User: The target is bacterial large ribosomal subunit protein uL5.

Target sequence: MSALQQFNKEIVPALKEKLGVKNIHSVPRIEKVVVSVGIGSLATRKSVKDFDEFEKNLIKITGQKPTLIKSRKSISNFKLREGMPVMYKVTLRRARAYDFLARFVKVVLPRLRDFSGLSSKSFDQKGNMNIGLVNYNIFPELNVDDVNTPMGLQITIVTSTTSTERSKALLQELGLLFK

Starting minibinder: SDEDEVQIYMVMNMIRMFIQNGMKDPEALSDIMQEFIDQLDPSPETRAYMESLVEKGKKIIAQ

A model of the two together, with the target as the first chain:
Amino acid sequence: MSALQQFNKEIVPALKEKLGVKNIHSVPRIEKVVVSVGIGSLATRKSVKDFDEFEKNLIKITGQKPTLIKSRKSISNFKLREGMPVMYKVTLRRARAYDFLARFVKVVLPRLRDFSGLSSKSFDQKGNMNIGLVNYNIFPELNVDDVNTPMGLQITIVTSTTSTERSKALLQELGLLFK
Amino acid sequence: SDEDEVQIYMVMNMIRMFIQNGMKDPEALSDIMQEFIDQLDPSPETRAYMESLVEKGKKIIAQ
Repeated sequence: MSALQQFNKEIVPALKEKLGVKNIHSVPRIEKVVVSVGIGSLATRKSVKDFDEFEKNLIKITGQKPTLIKSRKSISNFKLREGMPVMYKVTLRRARAYDFLARFVKVVLPRLRDFSGLSSKSFDQKGNMNIGLVNYNIFPELNVDDVNTPMGLQITIVTSTTSTERSKALLQELGLLFK
Repeated sequence: SDEDEVQIYMVMNMIRMFIQNGMKDPEALSDIMQEFIDQLDPSPETRAYMESLVEKGKKIIAQ
């Protein structure tokens, strides 16, 4: 049973009761999960020449080919020019989003040595959760030989609700631990 | 909205880079990041969120 099927069958009824909503269509859900790796000079102090490593690693982590994002602005005192590569981004929806979150909760988070729960302050004003990882080598899909350049990874979980309370309840039912 | 998301990720990455590379002065972090944010000229909602990220980074440095 896929993580999305498990969500629909087991978690949605639990959330409906927990949140006291009358309509199952009012139960919050995951709209998308955005996974990104900053690759430009702004994201690293090193000149990074081979972006293929980051693309391949994101495919392994997410199961989806990332999009290369280039800057739309030039900011000369930060050495940023329009057209410069700044990140790889993967947007996961539906089954792929839920499958990724399940692996993240069950496999990736337990590997963090000092993890005691996510802070509720990591929600933005729109109810989205933002998680930064120092090094994406924490993902079990990557072997030692796959990571020649250690990179940070950003995970943004976009929910169907703007309520931080409801977004937190959703993520708790999906297995995310909060402080 | 997509451009705002990219800009937020750029701000997050810069803050992380400064902290990882040993930035010790919270006000220096704030000054640098405010200049960068001003030049990005994001929407008011996005600016408020970016500024909250800078404040979080300052607290990390101060501890």

All structures and effects on binding here are computed predictions, not measurements.

The first step swaps binder E to D at position 45. What happens?

Expert: E45, on helix 3, only grazes target Q125 and K126. The swap is expected to make no real difference, so the starting design remains the incumbent. D45 has no lasting target contact, which suggests that the glutamate contributes little at this stage.

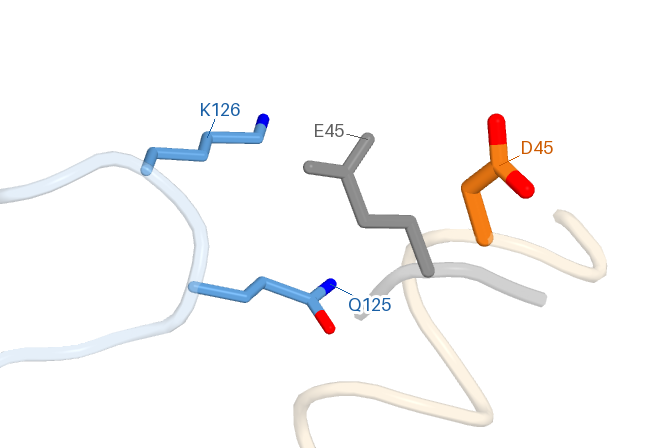
E to D at position 45, with the old side chain in gray, the new one in orange, and target Q125 and K126 in blue. Throughout, dashed lines are the polar contacts of just the one model drawn; the text counts only contacts that most of the models share.

User: What about Y to F at position 9?

Expert: Y9, on helix 1, lies against target strand residues V34, S36, M87, Q154 and T156. Predicted binding stays level, and the tyrosine remains. F9 keeps S36, M87 and Q154 while trading the others for V37 and G38, so the hydroxyl appears dispensable.

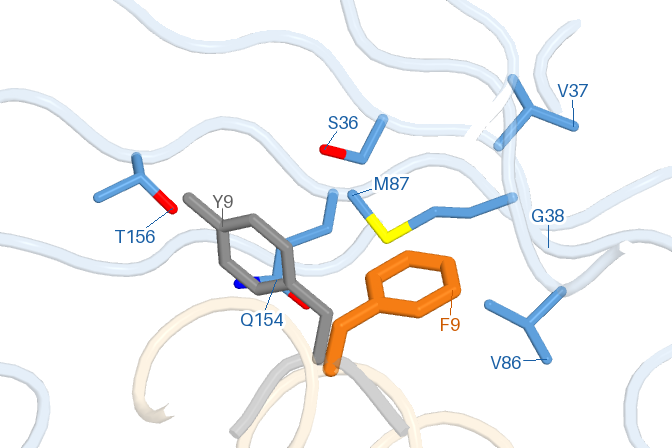
Y to F at position 9, with target S36, V37, G38, M87 and Q154.

User: Next come N to H at position 13 and M to F at position 17.

Expert: On helix 1, N13 brushes target G38, and M17 has no steady partner. Together the swaps are expected to help, and both enter the incumbent. H13 rests on target S36, V37 and G38, hydrogen bonding to S36 and the G38 backbone. F17 finds no steady partner either, while binder R16 gains a hydrogen bond to target Q154. A ring that both packs and hydrogen bonds plausibly suits this strand, though the two swaps are not separated.

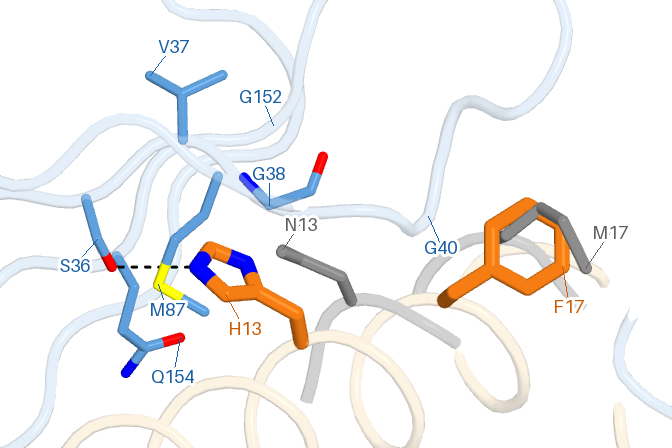
N to H at position 13 and M to F at position 17, with target S36, V37, G38 and Q154.

User: And Y to L at position 9, R to N at position 16, Q to F at position 20 and Q to E at position 39?

Expert: Y9 now contacts target V34, M87, K89 and T156, R16 bonds to target Q154, and Q20 touches target V134. On helix 2, Q39 meets target I75 and hydrogen bonds to N77. This set is expected to help, so all four carry forward.

L9 keeps M87 and K89, N16 makes only glancing contacts, F20 stays on V134, and E39 holds I75 without the N77 bond. Binder E5 gains a salt bridge to target K89. The smaller leucine may make room for that bridge, and phenylalanine may suit the nonpolar valine, but no single swap can take the credit.

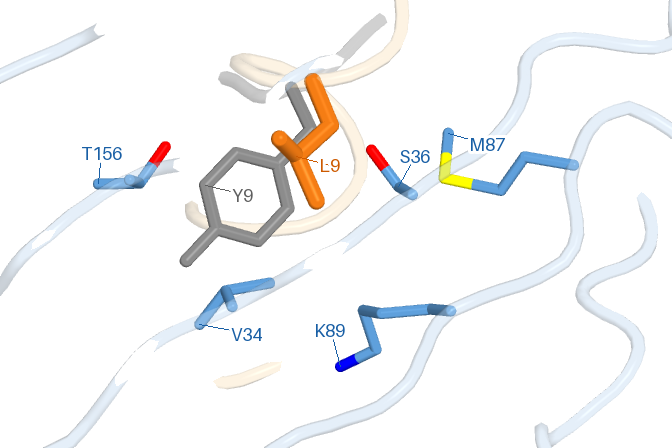
Y to L at position 9, with target V34, S36, M87, K89 and T156.

User: How do M to Y at position 12 and E to D at position 39 fare?

Expert: M12, on helix 1, sits against target N130 and Q154, and E39 against target I75. The pair is expected to hurt and is dropped. Both new residues keep those partners, and Y12 adds a hydrogen bond to N130, but binder E35 comes off target F78. That loss may matter, though either swap could be responsible.

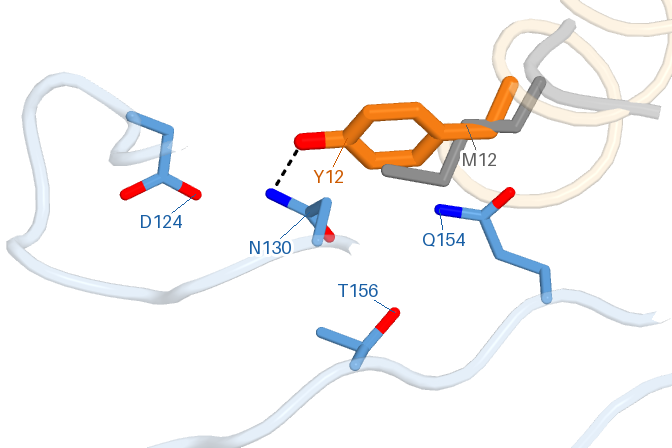
M to Y at position 12, with target D124, N130, Q154 and T156.

User: What of E to Y at position 5, H to Y at position 13, F to G at position 20 and L to F at position 40?

Expert: E5 forms salt bridges with target K32 and K89, H13 grips the target strand from S36 to G38, and F20 covers target V134. L40 touches target I75 and bonds through its backbone to K73. These swaps are expected to hurt badly, and the incumbent stands. The binder can no longer be placed reliably, so its new contacts are unknown. Lost charge pairing, crowding by larger rings and a helix loosened by glycine are all possible causes.

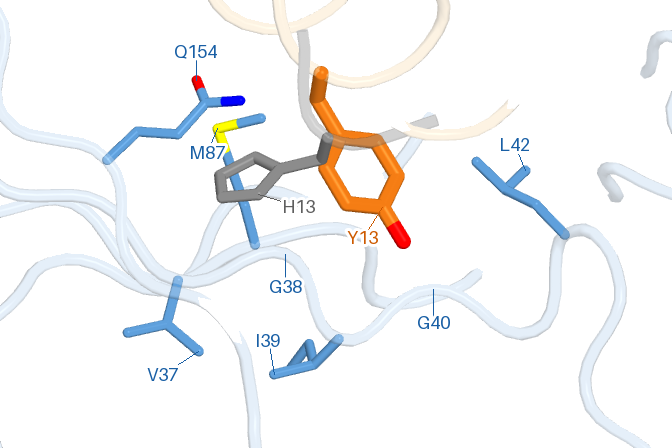
H to Y at position 13, with target V37, G38, L42, M87 and Q154.

User: Then M to I at position 12 with E to K at position 39?

Expert: M12 touches target N130 and Q154, and E39 touches target I75. Little change in binding is expected, and neither swap is kept. I12 retains only Q154, which binder H13 stops touching, while K39 still lies on I75. The tolerated charge reversal suggests that position 39 relies more on its carbon stem than on its charge.

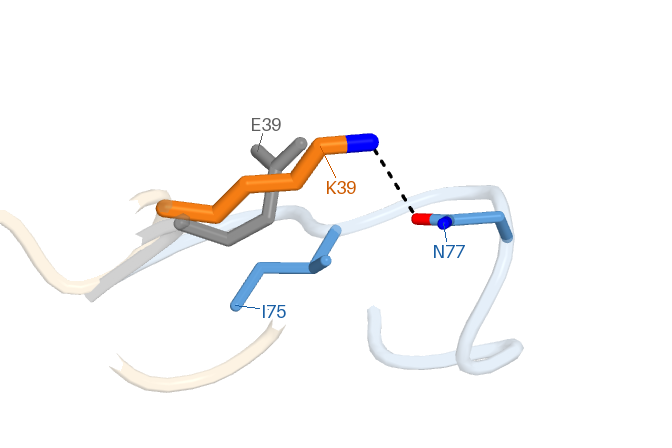
E to K at position 39, with target I75 and N77.

User: This step has M to V at position 12, F to L at position 36, D to E at position 41 and E to L at position 45.

Expert: M12 meets target N130 and Q154, and F36, on helix 2, meets target I75 and F78. Loop residue D41 skims target K73, and E45 now forms a salt bridge with target K126. The combination is expected to hurt considerably and is discarded. V12 loses N130 and L45 loses the bridge, while L36 keeps both partners but binder E35 leaves F78. A new salt bridge from E41 to K73 apparently cannot make up for the scattered losses.

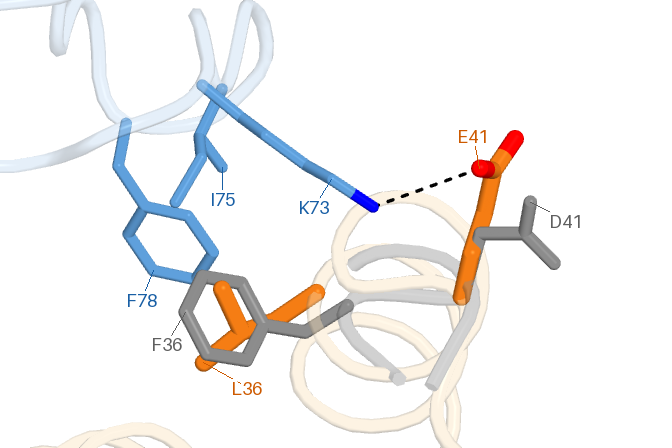
F to L at position 36 and D to E at position 41, with target K73, I75 and F78.

User: What follows from M to I at position 10 and E to Y at position 39?

Expert: M10, on helix 1, rests on target V86 and M87, and E39 on target I75. The swaps are expected to hurt a great deal, so neither stays. I10 keeps the same partners, and Y39 spreads over target K73, S74 and I75, bonding to the S74 backbone. These contacts do not explain the decline.

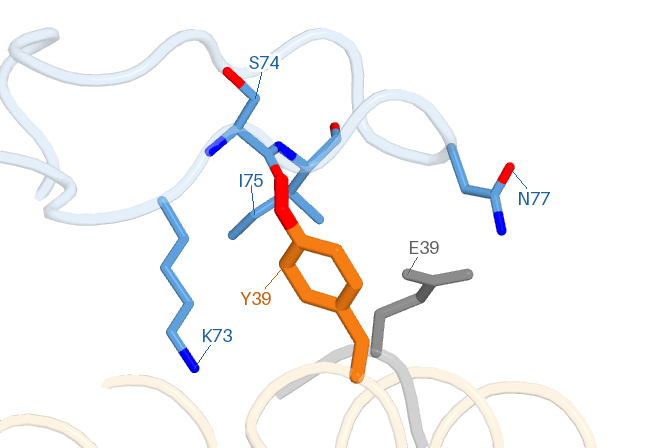
E to Y at position 39, with target K73, S74, I75 and N77.

User: And K to E at position 59 alone?

Expert: K59, on helix 3, sits near the like charge of target K121. The swap is expected to be neutral and is not adopted. E59 hardly reaches K121, so the repulsion it removes is probably weak.

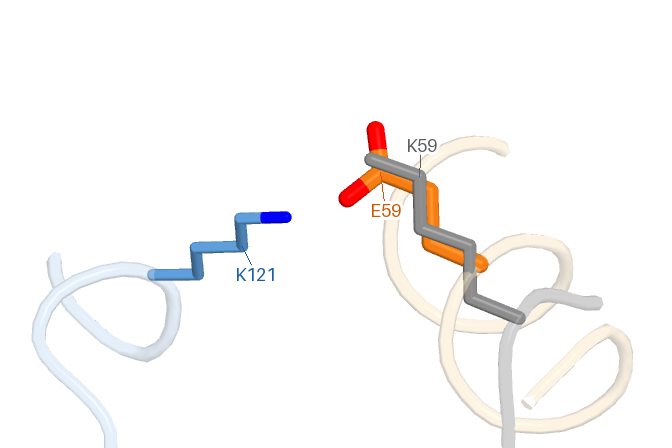
K to E at position 59, with target K121.

User: How about E to V at position 39 and K to E at position 56?

Expert: E39 leans on target I75, while K56, on helix 3, hydrogen bonds to the backbone of target K121 and F123. This step is expected to hurt, leaving the incumbent in place. V39 keeps I75 and adds a backbone bond to target K73, while E56 merely touches K121. Glutamate cannot donate hydrogen bonds to backbone carbonyls, and valine is a poor helix former, so either could contribute.

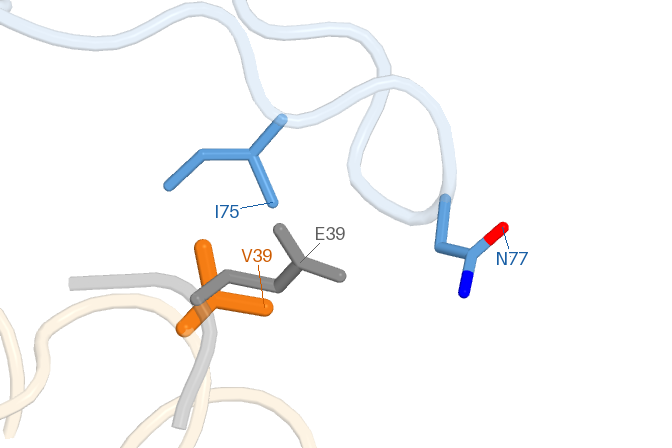
E to V at position 39, with target I75 and N77.

User: Next are E to D at position 5 and F to L at position 36.

Expert: E5 pairs with target K32 and K89, and F36 contacts target I75 and F78. Expected to hurt, these swaps are set aside. D5 loses both salt bridges, probably for lack of reach. L36 keeps its partners, but binder E35 again slips off F78, as in the other step with this leucine, so the blame may be shared.

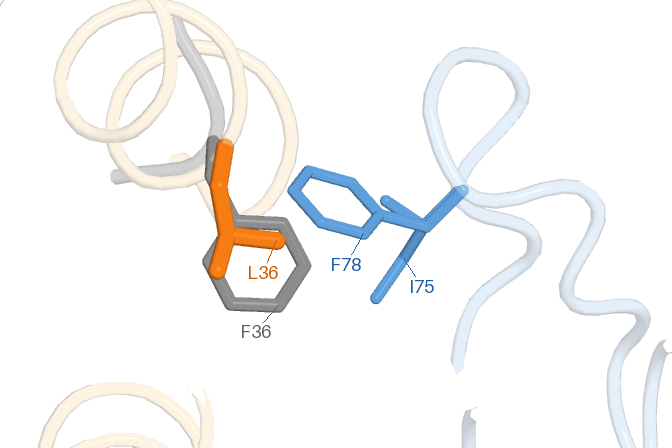
F to L at position 36, with target I75 and F78.

User: What about Q to R at position 7, M to L at position 10, E to D at position 45 and Y to F at position 49?

Expert: Q7 grazes target K73, M10 covers target V86 and M87, and E45 pairs with target K126. Y49, on helix 3, hydrogen bonds to target D124 and N130. The group is expected to hurt and is not kept. R7 and D45 have no stable partners, and L10 preserves the methionine's contacts. F49 still touches D124 but lacks the hydroxyl for either bond. The lost polar links on helix 3 are a plausible cause.

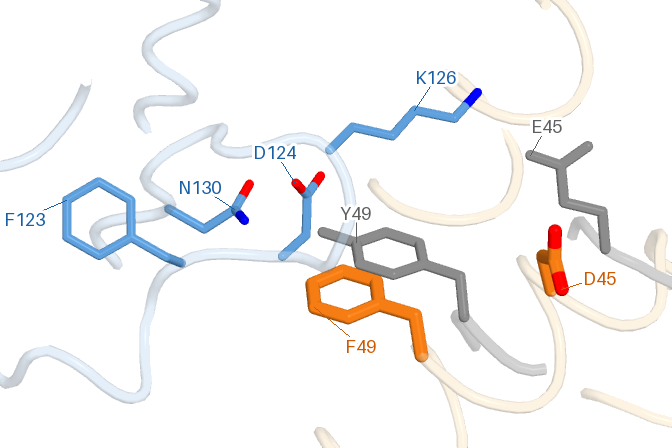
Y to F at position 49 and E to D at position 45, with target F123, D124, K126 and N130.

User: And H to M at position 13, E to L at position 35, F to H at position 36 and K to H at position 56?

Expert: H13 bonds to target S36 and G38, and E35 bonds to target N77 while touching F78. F36 lies on target I75 and F78, and K56 bonds to the target backbone at K121 and F123. The changes are expected to hurt severely, and none survives. M13 loses the histidine's hydrogen bonds, L35 only brushes N77, H36 trades I75 for N77, and H56 keeps just the F123 bond. Binder I32 also leaves F78, so several patches seem to weaken together.

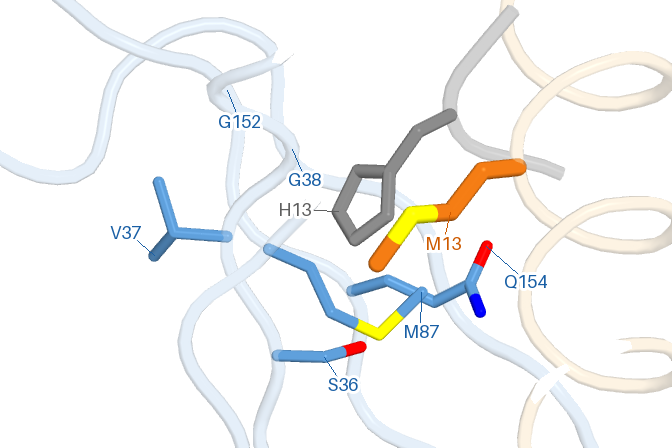
H to M at position 13, with target S36, V37, G38, M87 and Q154.

User: What happens with H to S at position 13 and L to D at position 40?

Expert: H13 spans target S36, V37, G38 and Q154, while L40, on helix 2, contacts target I75 and K73. Here the swaps are expected to hurt greatly, and the incumbent holds. No dependable bound arrangement emerges. Serine may be too small to replace the ring, and aspartate would put a charge against nonpolar I75, but their effects cannot be separated.

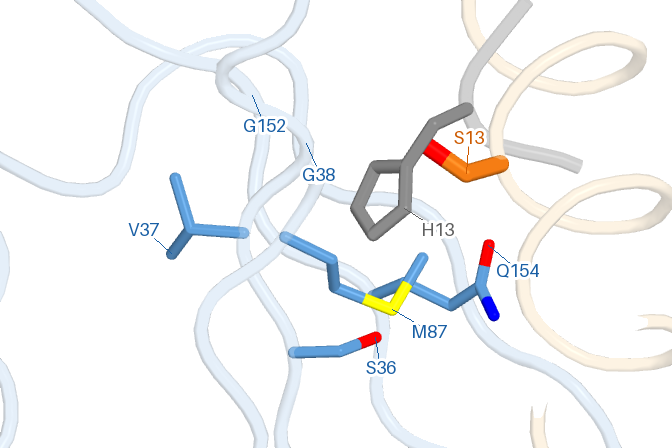
H to S at position 13, with target S36, V37, G38, M87 and Q154.

User: How does F to M at position 20 do?

Expert: F20 sits on target V134. The swap is expected neither to help nor to hurt, so phenylalanine stays. M20 reaches target P150 and M151 as well as V134, suggesting that either nonpolar side chain serves and the extra contacts add little.

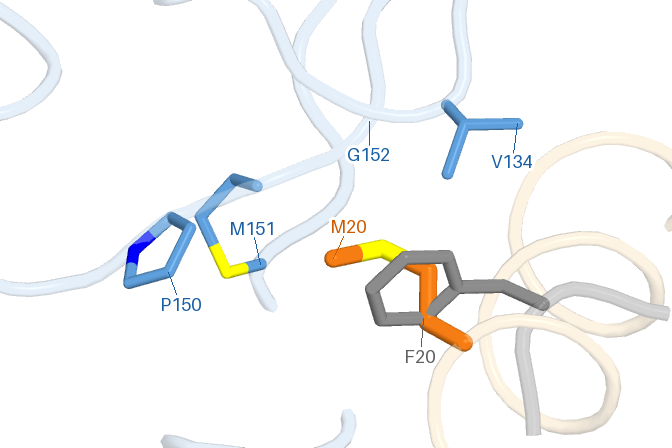
F to M at position 20, with target V134, P150, M151 and G152.

User: And M to H at position 12?

Expert: M12 lies against target N130 and Q154 without hydrogen bonding. This swap is expected to help and joins the incumbent. H12 keeps that packing and hydrogen bonds to both residues, while binder M14 gains contact with target L42. A compact polar ring probably matches these amides better than methionine does. The bulkier tyrosine, tried alongside another swap, bonds only to N130.

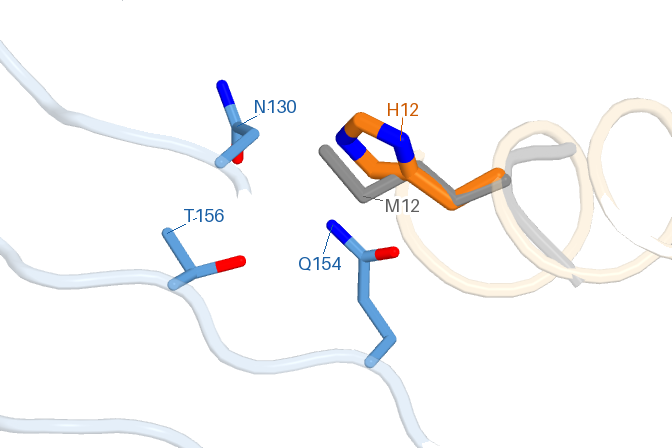
M to H at position 12, with target N130, Q154 and T156.

User: What about K to L at position 56 with K to E at position 59?

Expert: K56 bonds to the backbone of target K121 and F123, and K59 now has no steady contact. The pair is expected to help, and both are kept. L56 gives up those bonds and settles against target D124, while E59 just skims K121. Elsewhere, binder M10 gains target L42, and binder F36 shifts from target I75 to L80. Since E59 alone is neutral in an earlier incumbent, leucine is the likelier contributor, perhaps through a small adjustment in how the helices sit.

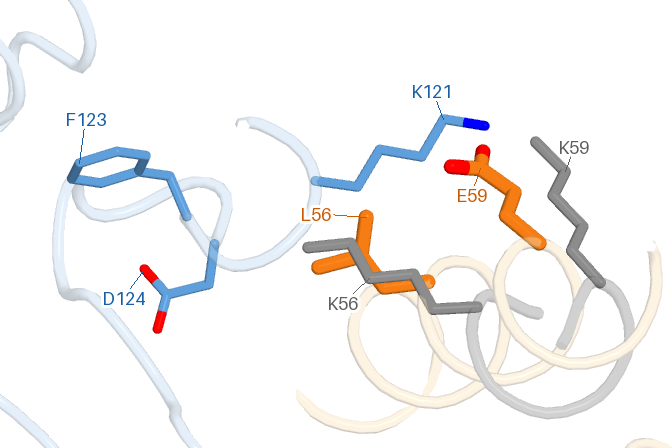
K to L at position 56 and K to E at position 59, with target K121, F123 and D124.

User: Which design comes out best, and what does this target want?

Expert: The current incumbent is best, with predicted binding far better than at the start.

Final sequence: SDEDEVQILMVHHMINFFIFNGMKDPEALSDIMQEFIDELDPSPETRAYMESLVELGKEIIAQ

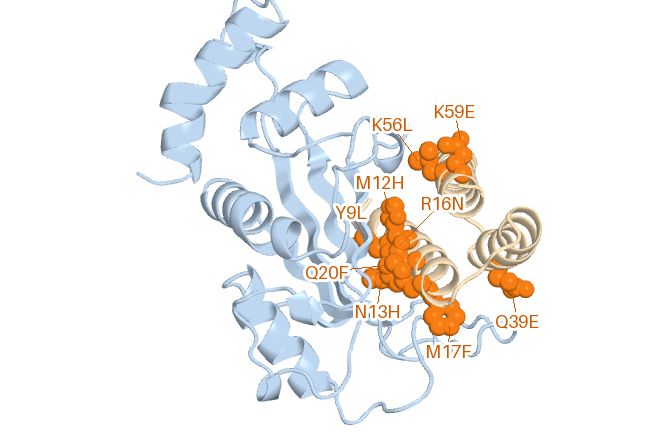
The whole final complex, with the target in pale blue, the binder in pale orange, and side chains that differ from the start as orange spheres.

The predictions favor a helix 1 that matches the mixed chemistry of the target's strands. Binder E5 reaches target K32 and K89, while nonpolar L9 and M10 cover target M87, and F or M at position 20 covers target V134. Between them, histidines suit the polar sites, with H12 facing target N130 and Q154, and H13 bonding to target S36 and the G38 backbone. Only the benefit of H12 is seen in isolation.

On helix 2, they favor nonpolar I32, F36 and L40 against the target loop bearing I75, F78 and L80, with binder E35 bonding to target N77. On helix 3, they favor a hydrogen-bonding Y49 and a leucine at position 56, both beside target D124.

The warnings come from combined swaps and are less certain. The predictions lean against shortening binder E5, replacing H13 or L40, giving up the F36 ring, or removing the Y49 hydroxyl.